The target was an EthD family reductase from Streptomyces apricus: MIKMVMTLKRREGMTHDEFTHYQRNVHRPLLMSIPEAEQYIRRFVVSYPVPVPNCPEPDYDSVVETWFDTMDDLNALLFSENFLKTVDPDHKNFVDLNSFGSIISEEEVVIGADLTG

The starting binder was a nanobody of 123 residues: QVQLQESGGGLVQAGSSLRLACAATGSIVATNSMGWYRQAPGKQRGMVAIILLLGFINYADSVKGRFTISRDNAKNTVYLQMNSLKPEDTATYYCHAYIDVVVGGRIELQDYWGQGTQVTVSS

Predicted starting complex, target first:
């Protein structure tokens, strides 16, 4: 089991609320519309910042976490024709392409293995 | 108009290295996925390497560990570094991108291919 973690910042010219609306209502449905998403994604979680009093504005507008059984399954999604033609190019419409981050990781659950989603 | 132009091919001995370059017009390399494909005579064109807009890379199994794709956004150029070349790597190498264009207010993706550059690896 591997996890892809992305940190995303809104593109120039968007507010945080416009970014959140676009990701929820345009980008996420686009990803879920391709057959490879259902076939290979085991879990998909998007985290949005909450306001924290007396703290600086966060550096990101969202954090995206996607679980796969194997690295081969991750590659089968990301490099599929459907992902290359529809999902990957949509990122330029809402993401600052100079300010994203990513890791591919193995998750270790230390506490909370019985939390329900 | 979008144009992709490959360079850096040639005739080399097995075990040598070559670096291919794909120069693009506009800001295409910074805003689109880029790929290298190859076609040997009598064979279908096959993927060699792809780099996504958000930076993920995939290689064909036959080239893993020997070839490296990279992009230089300032030069609007994508590269393929080919090390430890084998006679089996002999092919015409093509640069590829899916380029989004606005047609009637809608975004449509079109395939764009370069003219190709020949790589010949002698034993």
């Amino acid at each position: 089991m591997i996890k892809m973690v992305m940190t995303l910042k809104r593109r120039e010219g968007m507010t945080h609320d416009e970014f959140t609306h676009y990701q929820r209502n345009v980008h996420r449905p686009l990803l879920m519309s391709i057959p490879e998403a259902e076939q290979y994604i085991r879990r998909f979680v998007v985290s949005y910042p909450v306001p924290v009093p007396n703290c600086p504005e966060p550096d990101y507008d969202s954090v995206v976490e996607t679980w796969f059984d194997t690295m081969d399954d991750l590659n089968a999604l990301l490099f599929s024709e459907n992902f290359l033609k529809t999902v990957d190019p949509d990122h330029k419409n809402f993401v600052d392409l100079n300010s994203f981050g990513s890791i591919i990781s193995e998750e270790e659950v230390v506490i909370g293995a019985d939390l329900t989603g | 108009q979008v144009q992709l132009q490959e360079s850096g091919g040639g005739l080399v001995q097995a075990g040598s290295s070559l670096r291919l370059a794909c120069a693009a017009t506009g800001s295409i390399v910074a805003t689109n996925s880029m790929g290298w494909y190859r076609q040997a005579p009598g064979k279908q064109r096959g993927m060699v390497a792809i780099i996504l807009l958000l930076g993920f890379i995939n290689y064909a199994d036959s080239v893993k560990g020997r070839f490296t794709i990279s992009r230089d956004n300032a030069k609007n150029t994508v590269y393929l570094q080919m090390n430890s070349l084998k006679p089996e790597d002999t092919a015409t190498y093509y640069c590829h991108a899916y380029i989004d264009v606005v047609v009637g207010g809608r975004i449509e993706l079109q395939d764009y291919w370069g003219q190709g550059t020949q790589v010949t690896v002698s034993s």

The site centred on a largely helical stretch of the target, from Leu78 to Phe100, beside strand residues including Met4 and Met6. The binder's CDR2 covered the hydrophobic part and made a backbone hydrogen bond to target Asp88, while CDR3 reached target Lys85 and Lys92. Numbering is sequential along each chain and follows no antibody scheme. All structures and outcomes were computed, not measured in an assay. Each variant was made from, and compared with, the best binder so far, called the template.

For the binder carrying Leu53Lys, predicted association was strongly disfavored. The backbone bond to target Asp88 survived, but a leucine that had rested against target Lys92 gave way to a positive charge beside it. Repulsion probably contributed.

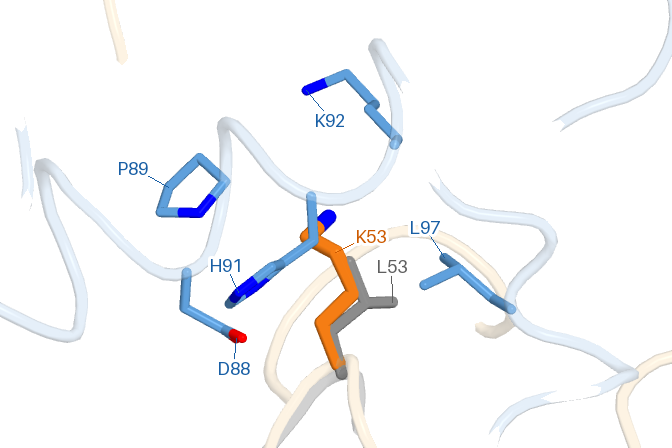
Leu53Lys is shown near target Asp88 and Lys92, with the old side chain gray, the new one orange and target residues blue. Only one of the repeated predictions is pictured each time, with dashes for its possible hydrogen bonds; the description keeps to bonds found in a majority of the models.

After Thr31Glu/Leu52Asp/Leu53His, the binder was predicted to bind more loosely. His53 added a hydrogen bond to target Asp88, but Asp52 brought a like charge close to that residue and gave up contact with target Leu78 and Phe79. The paired carboxylates were a plausible liability, although no replacement was isolated.

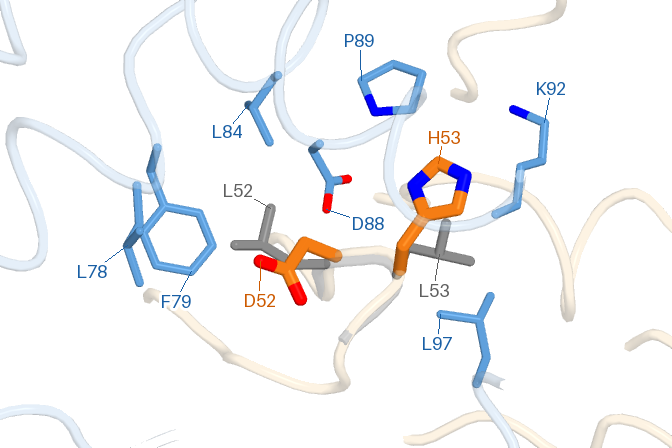
Leu52Asp and Leu53His are shown with target Phe79 and Asp88.

Ile57Tyr/Asp100Tyr/Ile107Lys yielded a looser binder in the prediction. Binder residue 57 only grazed the target, and 107 made no lasting contact. Tyr100 exchanged a salt bridge with target Lys92 for contact with target Pro89 and a hydrogen bond to the backbone of target Lys85, perhaps a poor trade.

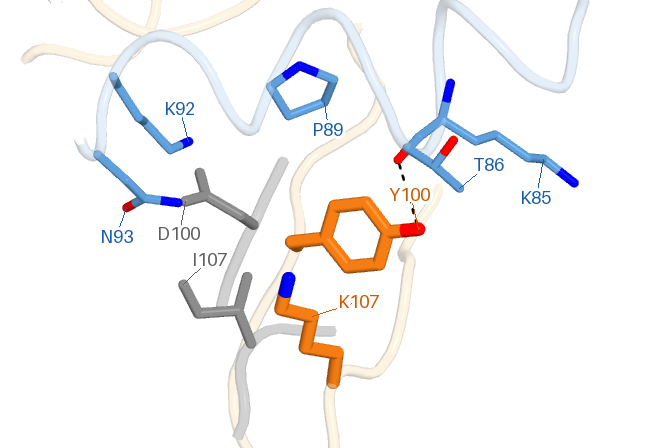
Asp100Tyr and Ile107Lys are shown with target Lys85, Pro89 and Lys92.

The Tyr98Glu variant showed poorer predicted binding. In CDR3, tyrosine had lain against target Leu84 and Lys85. Glutamate formed a salt bridge with the lysine but left the leucine, suggesting that the charge pair could not repay the lost packing.

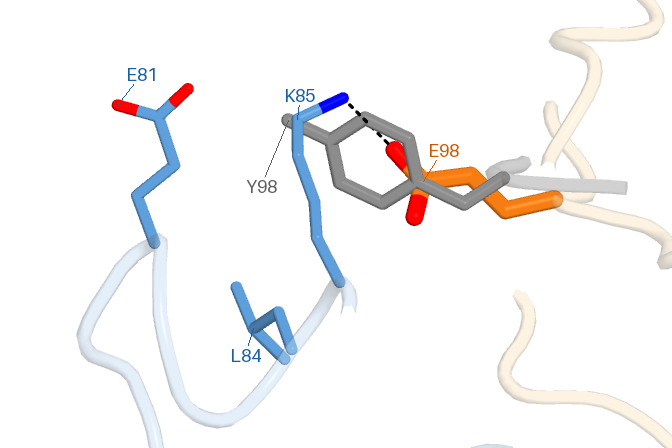
Tyr98Glu is shown beside target Leu84 and Lys85.

With Leu52Ser, predicted association was favored, and this variant became the template. The small CDR2 serine surrendered leucine's packing against target Leu78, Phe79 and Asp88. Meanwhile, binder Phe56 left target Ile104 and gained target Phe79, Phe100 and Ser102. Removing bulk may have let the loop settle differently.

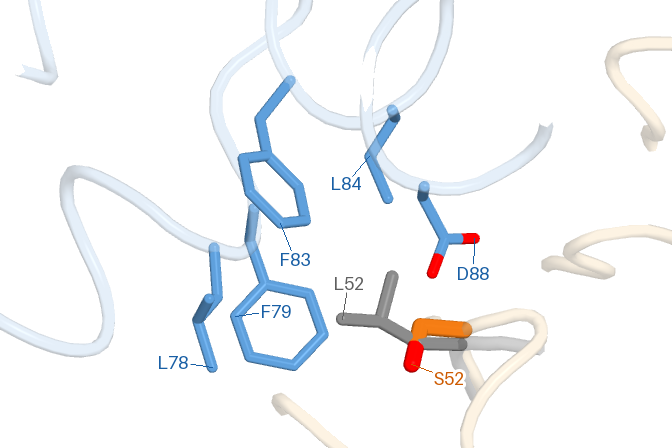
Leu52Ser is shown with target Leu78, Phe79 and Asp88.

After Leu54Asp, the binder was predicted to bind tighter, and the replacement was carried forward. Like leucine, this CDR2 aspartate lay against target His91 and Phe100, but it added a hydrogen bond to the histidine and a backbone bond to target Asp88. CDR1 also rearranged its contacts with target Lys92. These changes apparently outweighed the like charge near target Asp88.

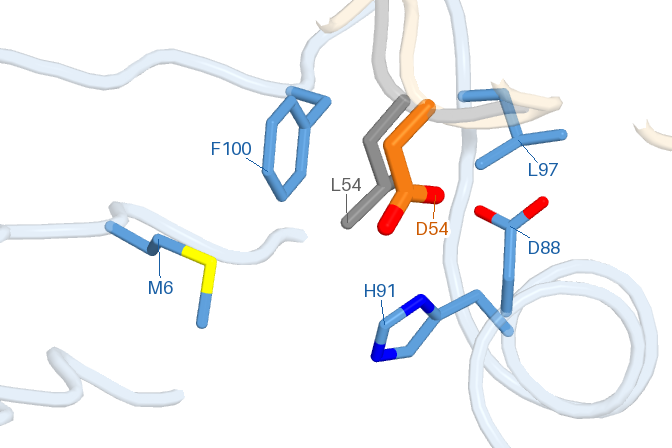
Leu54Asp is shown with target Asp88, His91 and Phe100.

Leu53Phe, applied to this template, yielded a much looser predicted binder. The ring still touched target Lys92 and Leu97 but lost leucine's packing against target Asp88 and Pro89. Binder Ala30, Asp54 and Phe56 also lost contacts, so the ring may have fitted this version of the loop poorly.

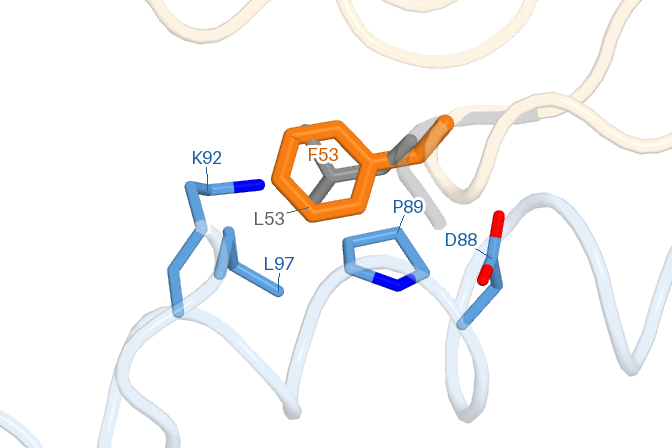
Leu53Phe is shown with target Pro89, Lys92 and Leu97.

The Ser52Glu/Asn58Val/Leu109Trp variant showed far poorer predicted binding. In the template, Ser52 sat near target Asp88, Asn58 met target Phe79, and Leu109 met target Lys85 and Pro89. Repulsion or crowding was conceivable, but the variant could not be placed reliably, leaving its contacts unknown.

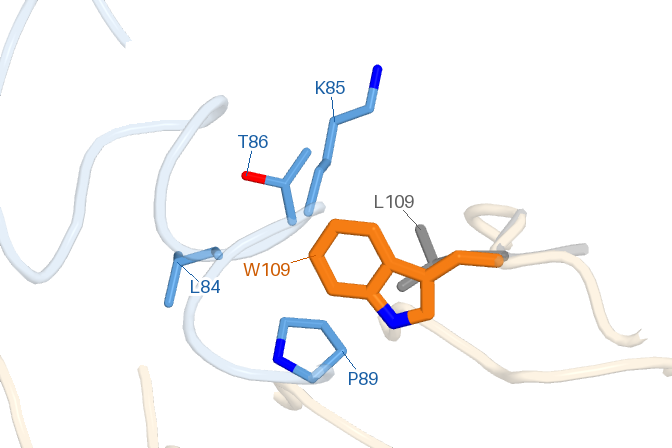
Leu109Trp is superimposed on the template's pose near target Lys85 and Pro89.

For the binder carrying Ser52Asn, predicted association was on par with the template, which was retained. Asparagine made fuller contact with target Asp88, while binder Phe56 lost target Phe79. The two changes may have offset each other.

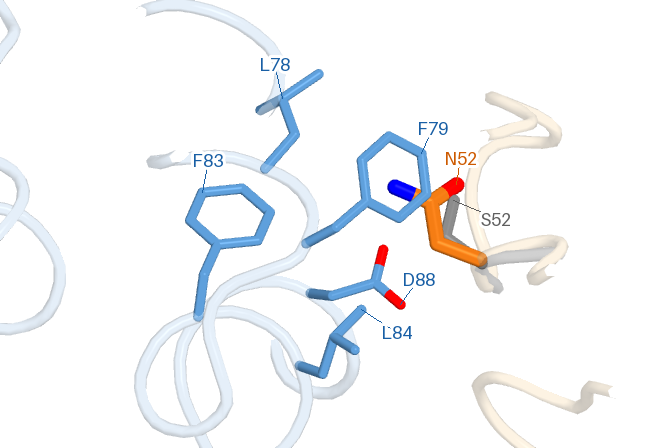
Ser52Asn is shown with target Phe79 and Asp88.

After Ser33Leu/Leu53Phe/Asp54Glu, the binder was expected to bind much more loosely. All three replacements enlarged residues near target Asp88, and no dependable model of the complex emerged. Leu53Phe had been costly alone, but its share here could not be separated.

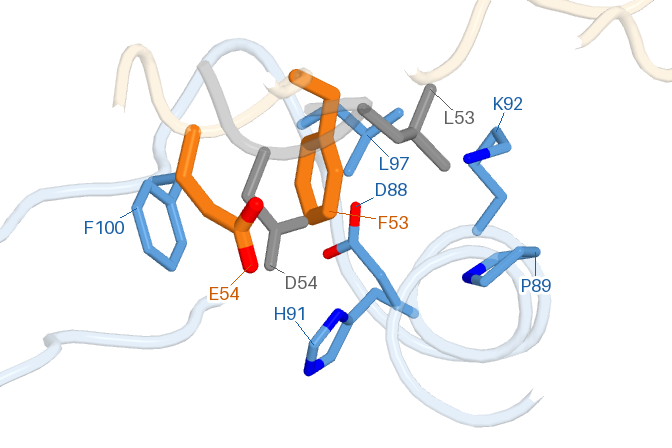
Leu53Phe and Asp54Glu are shown with target Asp88, His91 and Lys92.

Asn58Lys yielded a binder predicted to be equivalent to the template and was not kept. Lysine leaned on target Phe79 as asparagine had, suggesting that this CDR2 contact did not require an amide.

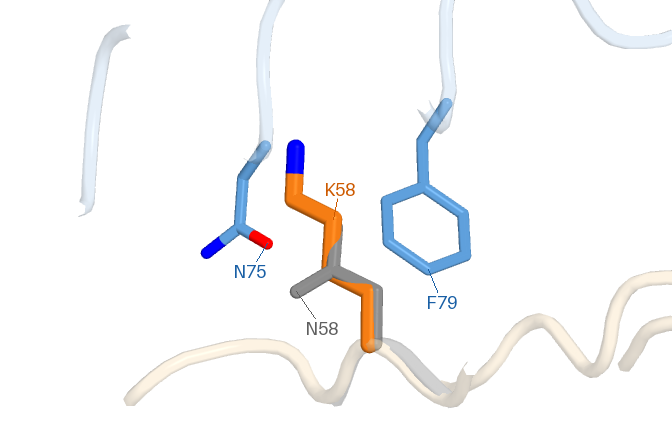
Asn58Lys is shown beside target Asn75 and Phe79.

The Ser33Arg/Phe56Leu/Leu109Tyr variant showed much poorer computed binding. It removed the ring that had nestled among target Met4, Met6, Leu78, Phe79 and Phe100. Leucine might fill that hydrophobic space less well, but with three replacements and an uncertain pose, the cause remained open.

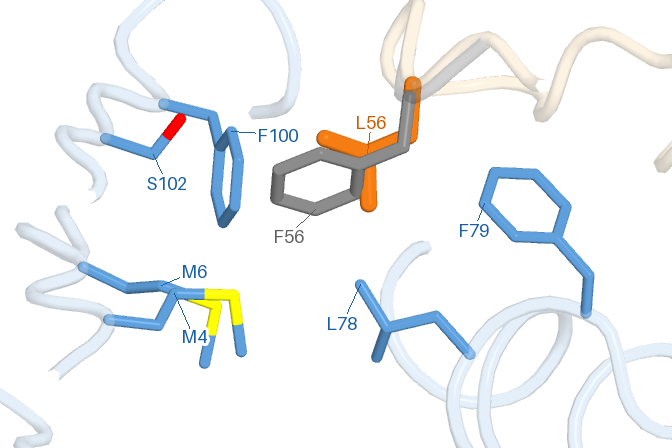
Phe56Leu is superimposed on the template's pose among target Met4, Leu78 and Phe100.

When Tyr98Glu was tried on the current template, predicted association was again disfavored. Binder Glu98 and Asp111 both formed salt bridges with target Lys85, yet residue 98 lost target Leu84 and binder Leu109 lost target Pro89. Nonpolar contact again seemed worth more here than charge pairing.

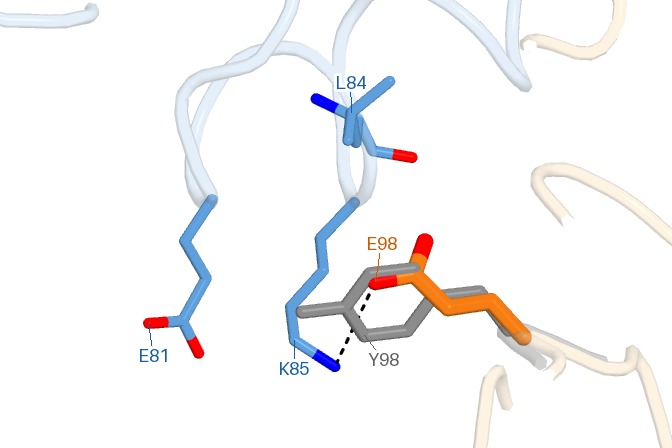
Tyr98Glu is shown with target Glu81, Leu84 and Lys85.

After Asn58Arg, the binder was expected to bind as before, and the template stood. Arginine preserved the contact with target Phe79 and, like lysine, found no new partner for its charge.

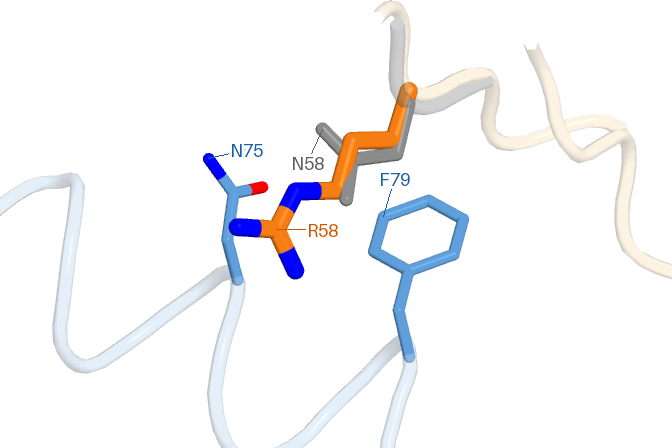
Asn58Arg is shown beside target Asn75 and Phe79.

Ser33Arg/Ser52Ala/Tyr98Ala yielded a far looser binder in the model. In CDR1, Arg33 formed a salt bridge with target Glu81 but also approached the positive target Lys85. Ala52 remained marginal, Ala98 lost tyrosine's hold on target Leu84 and Lys85, and binder Asp54 lost its hydrogen bond to target His91. Both repulsion and lost contacts could have contributed.

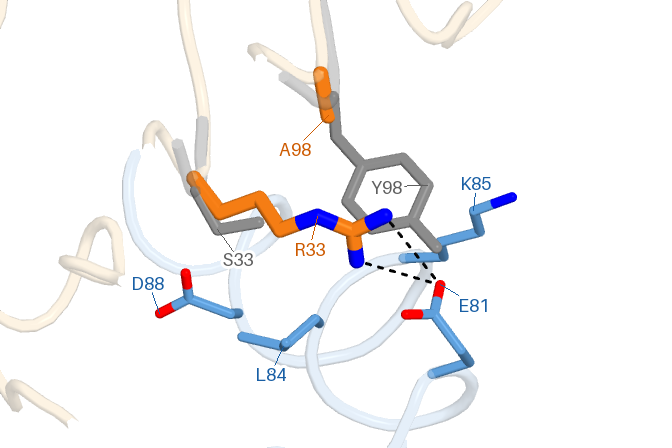
Ser33Arg and Tyr98Ala are shown with target Glu81, Leu84 and Lys85.

The Phe56Tyr/Ile57Tyr/Tyr98Ile variant showed poorer predicted binding. Tyr56 gained a hydrogen bond to target Ser102 but lost target Met6. Tyr57 stayed peripheral, and Ile98 still reached target Leu84 and Lys85. A hydroxyl in hydrophobic surroundings or a smaller side chain at 98 might have been costly, but the contacts did not settle which.

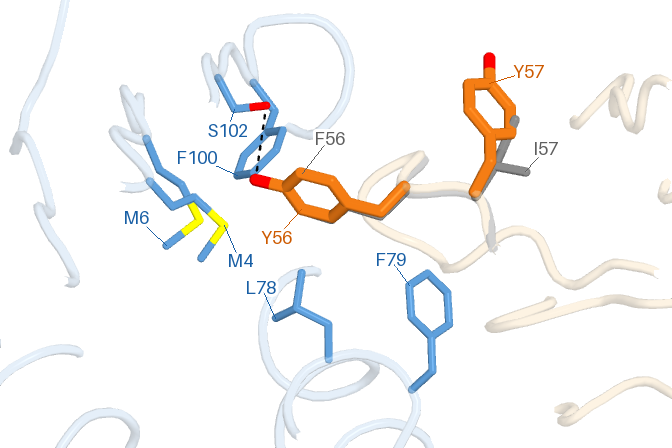
Phe56Tyr and Ile57Tyr are shown with target Met6, Phe79 and Ser102.

For the binder carrying Thr31Ile/Leu53Tyr/Asp54Leu, predicted association was favored, and all three replacements entered the template. Ile31 made no persistent contact. Tyr53 reached target His91 in place of Pro89 while keeping target Asp88, Lys92 and Leu97. Leu54 gave up the hydrogen bond to target His91 but kept its packing and its backbone bond to target Asp88, now without a like charge. Since aspartate had earlier outperformed leucine, the preference at 54 probably depended on its neighbors, and no single replacement could be credited.

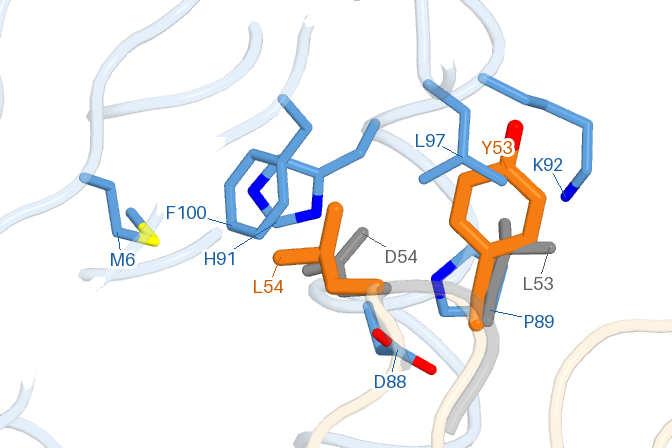
Leu53Tyr and Asp54Leu are shown with target Asp88, His91 and Phe100.

After Leu54Ser, the binder was predicted to bind far more loosely. Serine hydrogen-bonded to target Asp88 and His91 but lost leucine's packing against target His91 and Phe100, and binder Ile50, Tyr53 and Phe56 each lost a contact. Both leucine and aspartate had supplied that packing, so serine was probably too small.

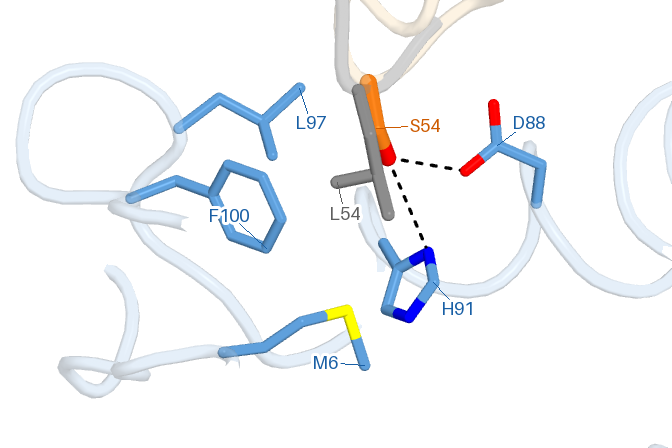
Leu54Ser is shown with target Asp88, His91 and Phe100.

Leu109Tyr yielded a looser predicted binder. The CDR3 leucine had spanned target Lys85 and Pro89, whereas tyrosine met only the proline. The flat ring seemingly matched this surface less well than a branched side chain.

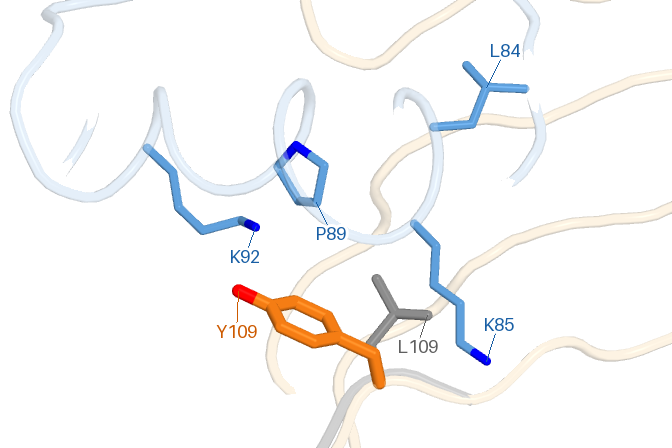
Leu109Tyr is shown beside target Lys85 and Pro89.

The best design overall was Thr31Ile/Leu52Ser/Leu53Tyr, with position 54 returned to its original leucine. Its interface was modelled with confidence, and its predicted binding was far better than that of the starting nanobody.

Its sequence was: QVQLQESGGGLVQAGSSLRLACAATGSIVAINSMGWYRQAPGKQRGMVAIISYLGFINYADSVKGRFTISRDNAKNTVYLQMNSLKPEDTATYYCHAYIDVVVGGRIELQDYWGQGTQVTVSS

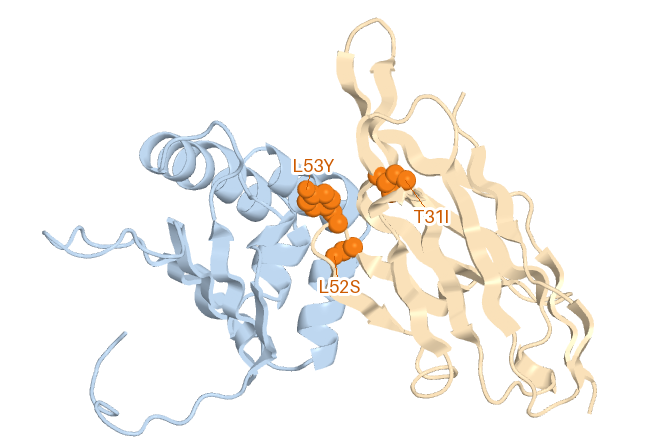
The final complex is shown with the target pale blue, the binder pale orange and the side chains of Thr31Ile/Leu52Ser/Leu53Tyr as orange spheres.

The predictions favored an interface carried by CDR2, with the backbones of binder residues 53 and 54 bonded to target Asp88 and binder Phe56 seated among the target's hydrophobic side chains. Position 54 needed enough side chain to reach target His91 and Phe100, and the best combination paired Leu54 with Tyr53, alongside Ile31. A small, neutral, polar residue suited position 52, while 58 accepted asparagine, lysine or arginine. In CDR3, the models favored keeping Tyr98 and Leu109 against target Leu84, Lys85 and Pro89, and binder Asp100 paired with target Lys92.

The predictions argued against lysine or phenylalanine at binder position 53, serine at 54, glutamate at 98 and tyrosine at 109, at least in the templates tried. Acidic residues at 52 were also suspect, though seen only in combinations. At positions 54 and 98 especially, a new hydrogen bond or salt bridge did not improve predicted binding when it came at the expense of packing.